The starting design is a nanobody of 125 residues, set against an SCP domain-containing protein from Cellulomonas triticagri.

Target: MQAYGVGGLGAAVNAARANAGLPALSVSGSSNLQDHAAAMAAAGSIWHGGSDHIVGWVQPVSDSQMIQAYLNSPGHRAWILKEGKSSVSIGAVTINGRLYTAMRFS

Starting design: QVQLVESGGGSVQAGGSLRLSCAASGSTFSINTMGWFRQAPGKEREGVAALNIGAGGTYYANSVKGRFTVSLDNAKNTVYLQMNSLKPEDTALYYCAAHRNRNGIEPEPDDMDYWGQGTQVTVSA

Computed backbone of the complex, before any changes:
């Protein structure tokens, strides 16, 4: 299991926001979200770390495919495109060609 | 065309267990996720648990994680929900649902391609 850089994921979030006419978010990592993504990857199961989180995986590993998977789900798209948010915190890991992410919008 | 048929609902006292079954039939080769939703009176339908067929991986709502287990019998095209340590707040109409997407995001109602009719679970104090 390897920690995965969050910059590309954040850029993909902000590309989706720009296409919707929304301001970009500040992108950061978070040790709590990183630990949560690692726990999900180790268990092979996903669950929320908090009420303002979205969680998921894609295979193969891809920043754009992860964000597209969220955007194709109306509830998850609503979090990515939510007005009044200024930042996104991301935790991400890879295991066996699968990318797990946890994201919090604030 | 896919049909989903639930069974196993019923009434049980708090602390008890039930096992729900969802048998899938028809053009099932295109299904990549099967799972369970529930709806209590006056509430929105919520995802409970799901399983990715083939790729592997599960989802659990926090309210059921550690108490409920989703599993698959590939030979019977049947998914199960084992519900242990049931609480009155688990009382709801439980639906089986399925979709064709291969990713592992939290299942939401608008994501689903197919739905069962629902089976009632009632947990008394």
């Amino acid at each position: 299991m390897q920690a995965y850089g969050v910059g590309g994921l954040g850029a993909a979030v902000n590309a989706a926001r720009a296409n919707a006419g929304l301001p970009a978010l500040s992108v950061s990592g978070s040790s709590n979200l990183q630990d949560h993504a690692a726990a999900m990857a180790a268990a092979g199961s996903i669950w929320h770390g908090g009420s303002d989180h979205i969680v998921g995986w894609v295979q193969p590993v891809s920043d754009s495919q992860m964000i597209q998977a969220y955007l194709n789900s109306p509830g998850h798209r609503a979090w990515i495109l939510k007005e009044g948010k200024s930042s996104v915190s991301i935790g991400a890991v890879t295991i066996n060609g699968r990318l797990y992410t946890a994201m919090r919008f604030s | 065309q896919v049909q989903l048929v639930e069974s196993g609902g019923g009434s049980v006292q708090a602390g008890g267990s039930l096992r729900l079954s969802c048998a899938a039939s028809g053009s099932t080769f295109s299904i990549n996720t099967m799972g369970w939703f529930r709806q209590a009176p006056g509430k929105e339908r919520e995802g409970v648990a799901a399983l990715n067929i083939g790729a592997g991986g599960t989802y659990y709502a926090n309210s059921v994680k550690g108490r409920f287990t989703v599993s698959l019998d590939n030979a019977k095209n049947t998914v199960y929900l084992q519900m242990n340590s049931l609480k009155p707040e688990d009382t709801a109409l439980y639906y089986c649902a399925a979709h064709r997407n291969r990713n592992g995001i939290e299942p939401e109602p608008d994501d689903m391609d197919y739905w069962g009719q629902g089976t009632q679970v009632t947990v008394s104090a």

Residues are numbered sequentially along each chain, not by an antibody scheme. Every structure and binding verdict here comes from computation, with nothing measured.

The binder's T58 and Y60 form backbone hydrogen bonds with the target loop around G44 and I46, while its A55 and G56 bond to target R98. In CDR3, G104 pairs with the backbone of target W57, I105 rests against target A69, Y70 and H76, and E106 bonds to target H48. Binder E108 and D111 both bond to target S73. Each candidate is built on the working design, the best so far, and compared with it.

## Candidate 1

Up, down or flat: where does Y59L/I105Y take binding?

Prediction: Down, sharply. Binder Y59 lies against target I46, and I105 against target A69, Y70 and H76, but the mutant has no reliable pose. Tyrosine may crowd position 105, though either mutation could be responsible.

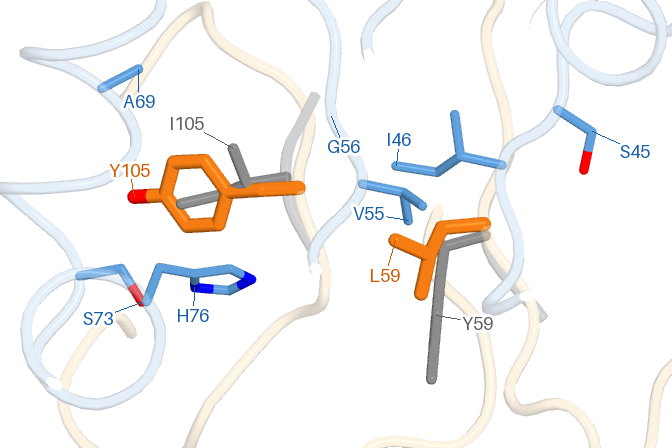
Y59L/I105Y near target I46, A69 and H76, with old side chains gray, new ones orange and target residues blue. Dashes in these pictures mark polar contacts in a single prediction; the text counts only contacts that most of the models share.

## Candidate 2

Could you say whether N103T/E106D is a favourable change?

Prediction: Yes, favourable. Binder D106 keeps glutamate's hydrogen bond to target H48 and adds one to target H76, so the shorter acid may fit better between the histidines. Binder positions 103 and 105 lose target A69, and T103 only grazes target W57. The credit is shared, and both mutations enter the working design.

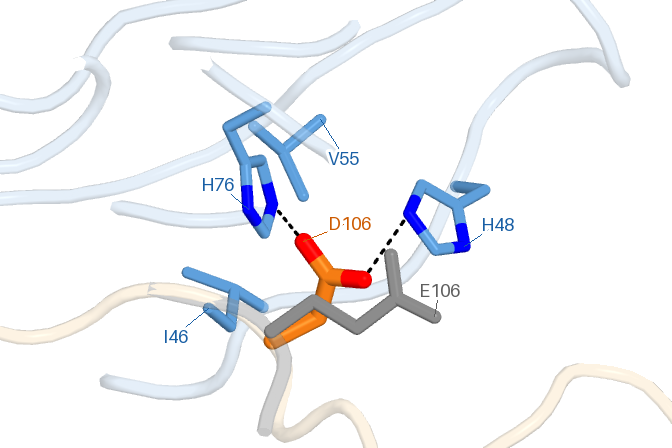
E106D with target H48 and H76.

## Candidate 3

Does T103Y weaken the interaction?

Prediction: Yes, it weakens it. Where threonine skims target W57, tyrosine lies against target V58 and A69 and hydrogen-bonds to target N72. These added contacts do not explain the loss.

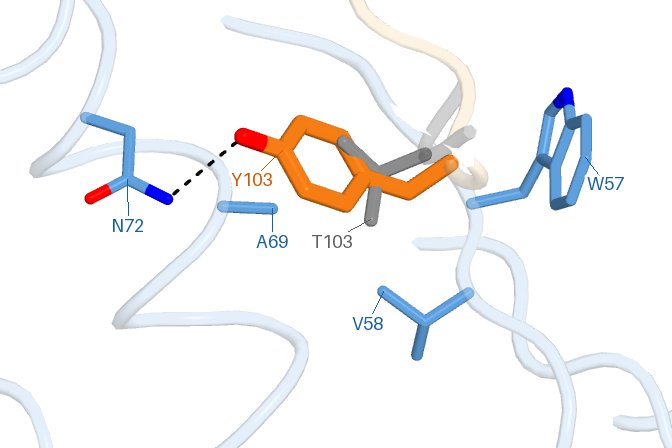
T103Y among target W57, V58, A69 and N72.

## Candidate 4

Does T103Y/I105L hold the target more firmly than the working design does?

Prediction: No, less firmly. Binder L105 keeps isoleucine's contacts with target Y70 and H76, while Y103 reaches target A69 without bonding to N72. Tyrosine is the likelier cause, since it also loses ground alone.

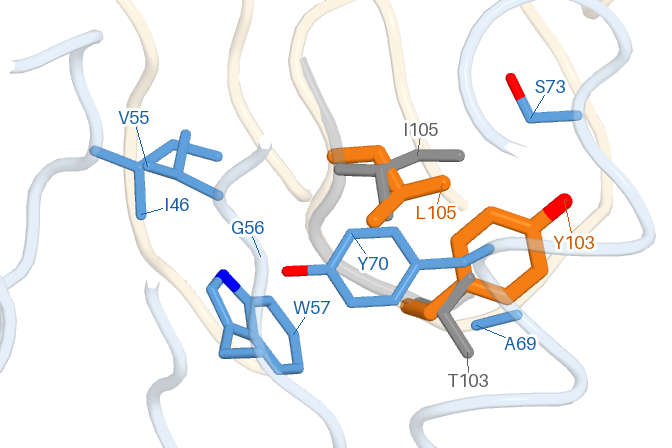
T103Y/I105L near target W57, A69 and Y70.

## Candidate 5

Is T58D/T103W positive, negative or null for affinity?

Prediction: Strongly negative, most likely. Binder D58 keeps a side-chain hydrogen bond to target S45 but loses the backbone one, and W103 settles against target A69 and N72. The new charge, the bulky ring or both could be costly.

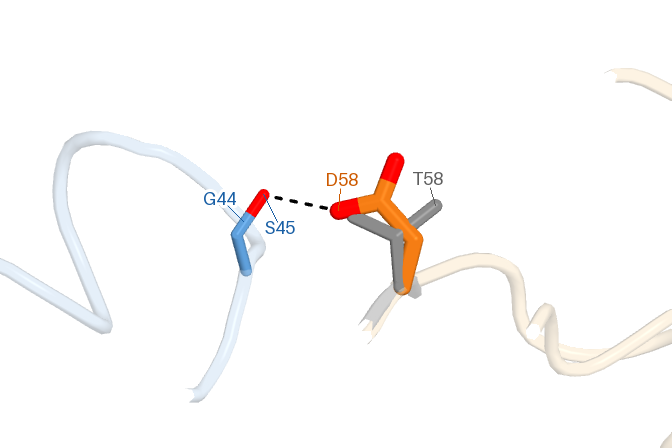
T58D beside target G44 and S45.

## Candidate 6

Does I105L alone send binding up, down or flat?

Prediction: Flat. Leucine touches target Y70 and H76 just as isoleucine does, suggesting that either isomer fills this space. The working design keeps I105.

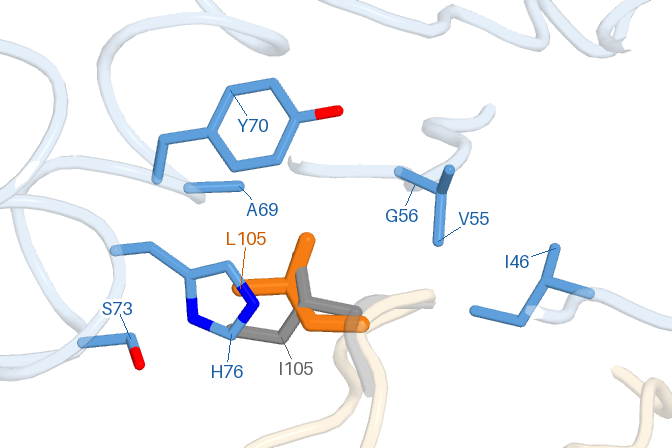
I105L with target A69, Y70 and H76.

## Candidate 7

Would you call D111Y favourable?

Prediction: No, highly unfavourable. Binder D111 hydrogen-bonds to target S73, whereas tyrosine merely lies against S73 and N72. Extra surface seems a poor exchange for a well-placed carboxylate.

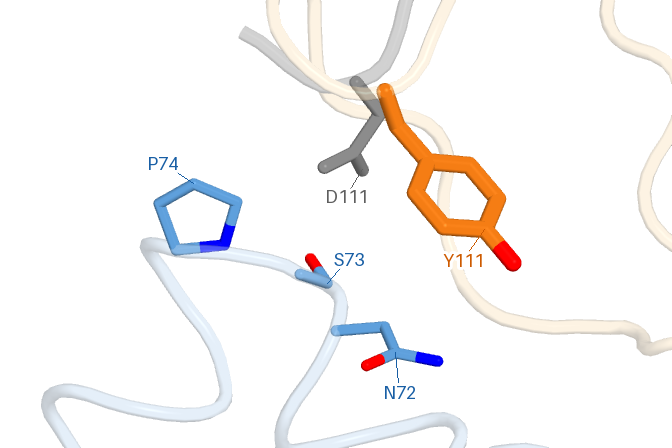
D111Y beside target N72, S73 and P74.

## Candidate 8

Does T58E loosen the binder's hold?

Prediction: Yes, greatly. Binder position 58 retains its backbone pairing with target G44 and I46 but loses both hydrogen bonds to target S45. Threonine's short hydroxyl side chain appears to suit this loop better than either acid tried.

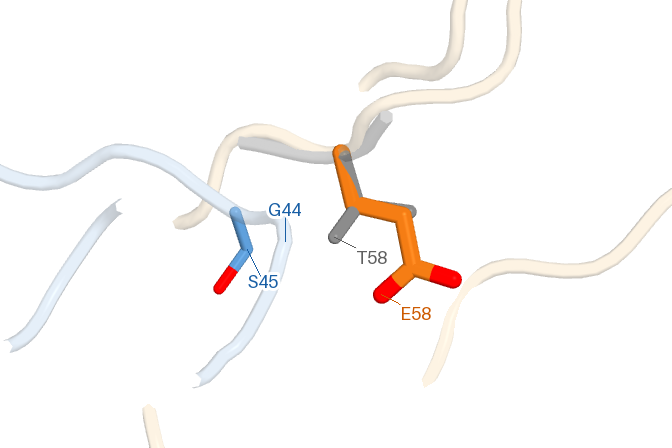
T58E beside target G44 and S45.

## Candidate 9

Is the target bound more firmly with R102P?

Prediction: No, less firmly. Neither residue makes lasting contact with the target, yet binder G56 loses its bond to target R98. Proline restricts the backbone and may reshape CDR3, with effects beyond that loop.

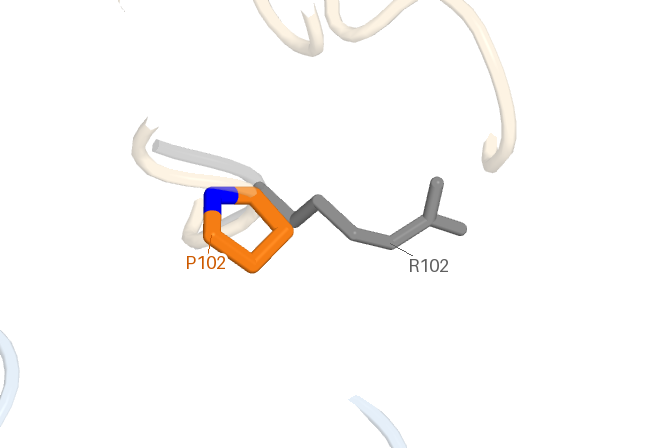
R102P, with no target residue close enough to show.

## Candidate 10

How would you rate H99N for affinity: positive, negative or null?

Prediction: Positive, most likely. Binder position 99 has no steady target contact before or after, but T103 now rests against target V58. Asparagine may help indirectly, by changing how CDR3 sits. H99N joins the working design.

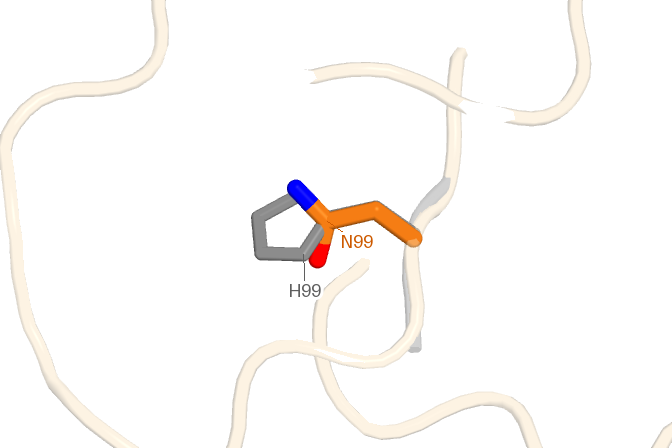
H99N, with no target residue near enough to draw.

## Candidate 11

Up, down or flat for G104H?

Prediction: Far down. Histidine keeps the backbone pairing with target W57 and adds side-chain contact with it, but binder G56 lets go of target R98. A side chain here may force the neighbouring loops to shift.

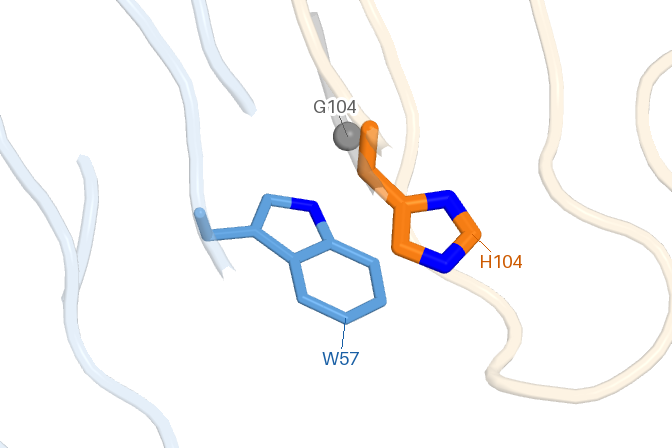
G104H against target W57.

## Candidate 12

Is A55G a favourable change?

Prediction: No, very unfavourable. Binder A55 bonds to target R98 through its backbone, while glycine only brushes it. Binder G56 gains a bond to target W57, apparently without compensating. Alanine's methyl group may steady this turn.

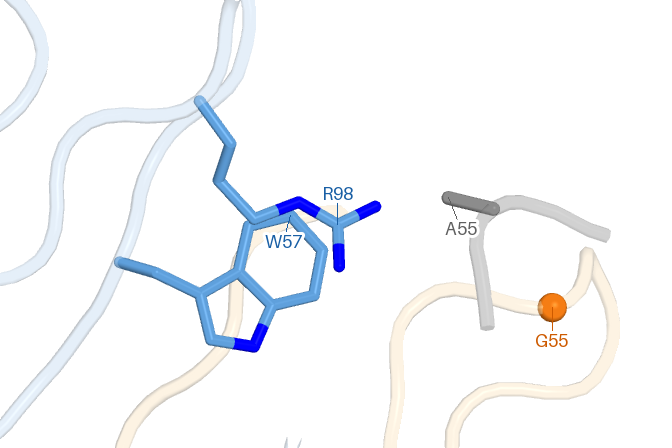
A55G near target W57 and R98.

## Candidate 13

Does I105V/D106E weaken the interaction?

Prediction: Yes, severely. Binder V105 keeps target Y70 and H76 and adds A69, but E106 bonds only to target H48, giving up H76. The bond from binder G56 to target R98 also goes. This fits a preference for aspartate, although valine may share the blame.

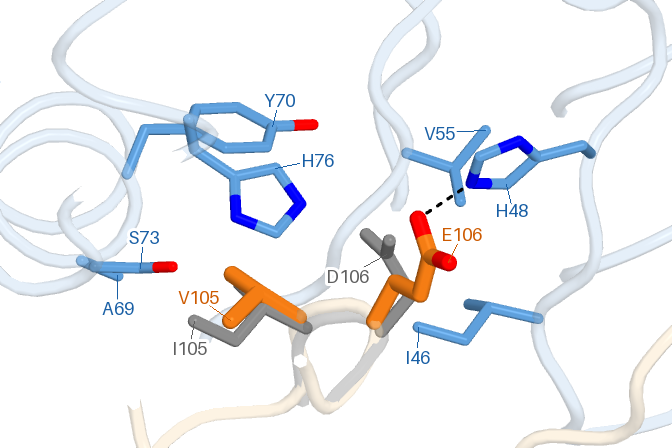
I105V/D106E with target H48, A69, Y70 and H76.

## Candidate 14

Does D111S give a firmer grip than the working design has?

Prediction: No, a much looser one. Serine loses the hydrogen bond to target S73 and scarcely reaches target P74, and binder G56 again releases target R98. A small neutral hydroxyl seems unable to replace the acid.

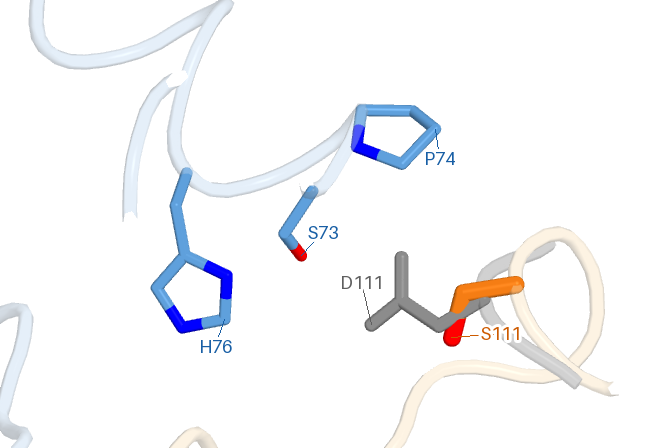
D111S near target S73, P74 and H76.

## Candidate 15

Positive, negative or null: what is N52M/Y59M for affinity?

Prediction: Strongly negative, most likely. Binder M52 keeps target W57 and adds I46, and M59 still touches I46. However, binder Y60 loses its backbone pairing with target I46, suggesting that one or both methionines disturb the alignment.

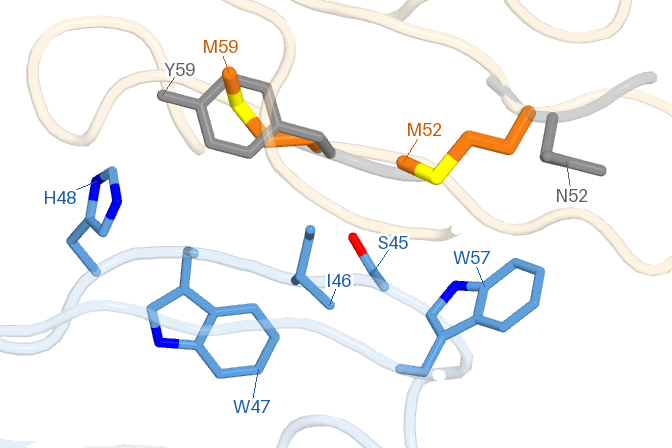
N52M/Y59M near target I46, W47 and W57.

## Candidate 16

Does binding go up, down or flat with D111E?

Prediction: Down, a long way. Glutamate preserves the bond to target S73 and adds contact with P74. Yet binder D106 stops packing against target H48, E108 stops packing against target G75, and binder G56 loses target R98. The longer acid may displace CDR3, so length seems to matter alongside charge.

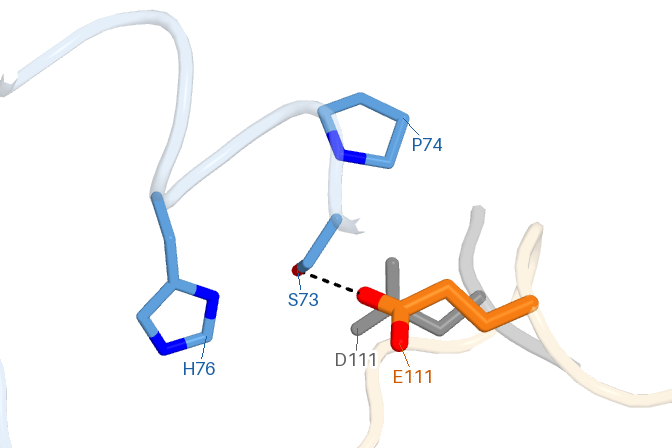
D111E near target S73, P74 and H76.

## Candidate 17

Could you say whether A55V/G104A favours binding?

Prediction: No, it is highly unfavourable. Both new side chains press on target W57, their backbone bonds survive, and binder D106 gains bonds to target V55. The contacts leave the loss unexplained, though crowding at W57 would also fit G104H.

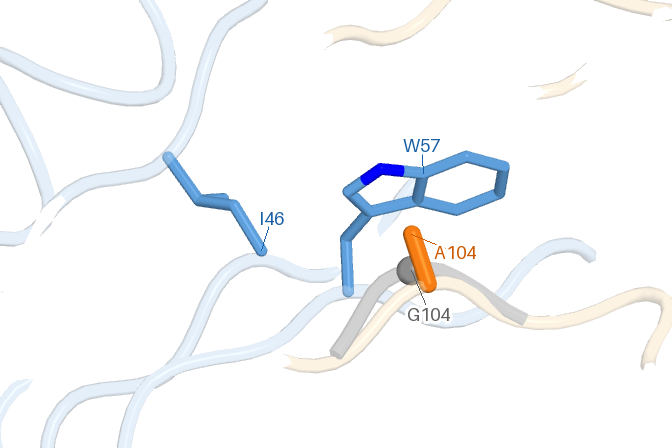
G104A near target I46 and W57.

## Candidate 18

With N99 in the binder, does T103Y weaken the interaction?

Prediction: No, the interaction tightens. Tyrosine keeps threonine's current contacts with target V58 and A69 and adds a hydrogen bond to target N72, while binder D106 gains contact with target V55. The same mutation fares worse in candidate 3, with similar tyrosine contacts but H99 present. Position 99 may therefore set up the loop to accommodate the ring. T103Y is kept.

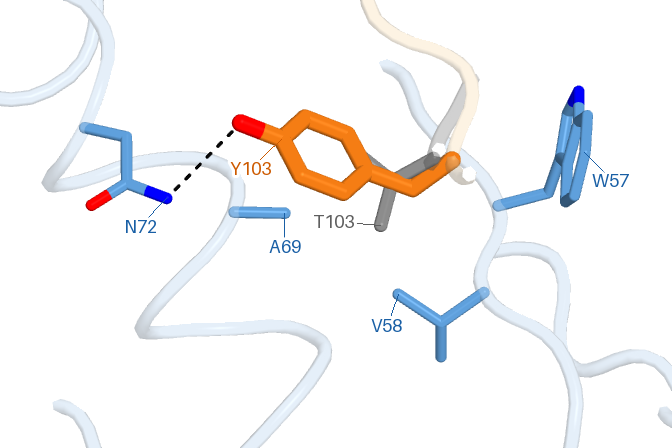
T103Y among target W57, V58, A69 and N72.

## What the target asks of a binder

The best design overall is candidate 18, which carries H99N/N103Y/E106D relative to the start. It is predicted to bind far better, with a confidently modelled interface.

Final design: QVQLVESGGGSVQAGGSLRLSCAASGSTFSINTMGWFRQAPGKEREGVAALNIGAGGTYYANSVKGRFTVSLDNAKNTVYLQMNSLKPEDTALYYCAANRNRYGIDPEPDDMDYWGQGTQVTVSA

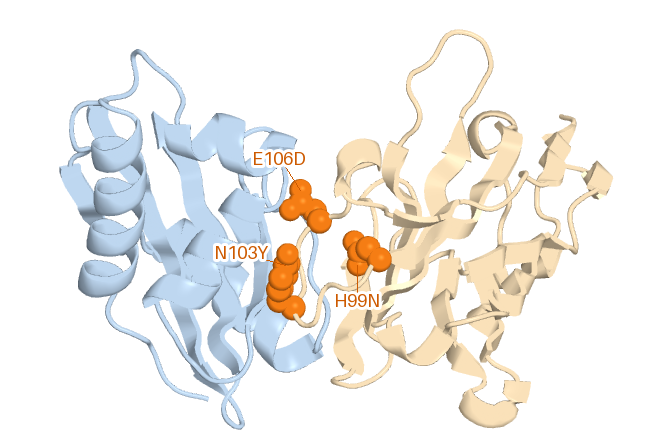
The final complex, with the target pale blue, the binder pale orange and side chains that differ from the start as orange spheres.

The predictions favour short, well-placed polar side chains on the binder: T58 at target S45, D111 at target S73 and, on evidence from paired mutations, D106 between target H48 and H76. Binder position 105 suits isoleucine or leucine against target Y70 and H76. Tyrosine at binder 103 spans target V58, A69 and N72, but is favoured only alongside N99.

They also favour preserving the backbone bonds from binder T58 and Y60 to target I46, A55 to target R98, and G104 to target W57, with alanine kept at 55 and glycine at 104. The changes to avoid are acids at binder 58, proline at 102, added bulk at 104, and a longer or uncharged residue at 111. Replacing binder N52 or Y59 is tested only in pairs, and looks risky. Against this target, extra contacts alone are a poor guide to predicted affinity.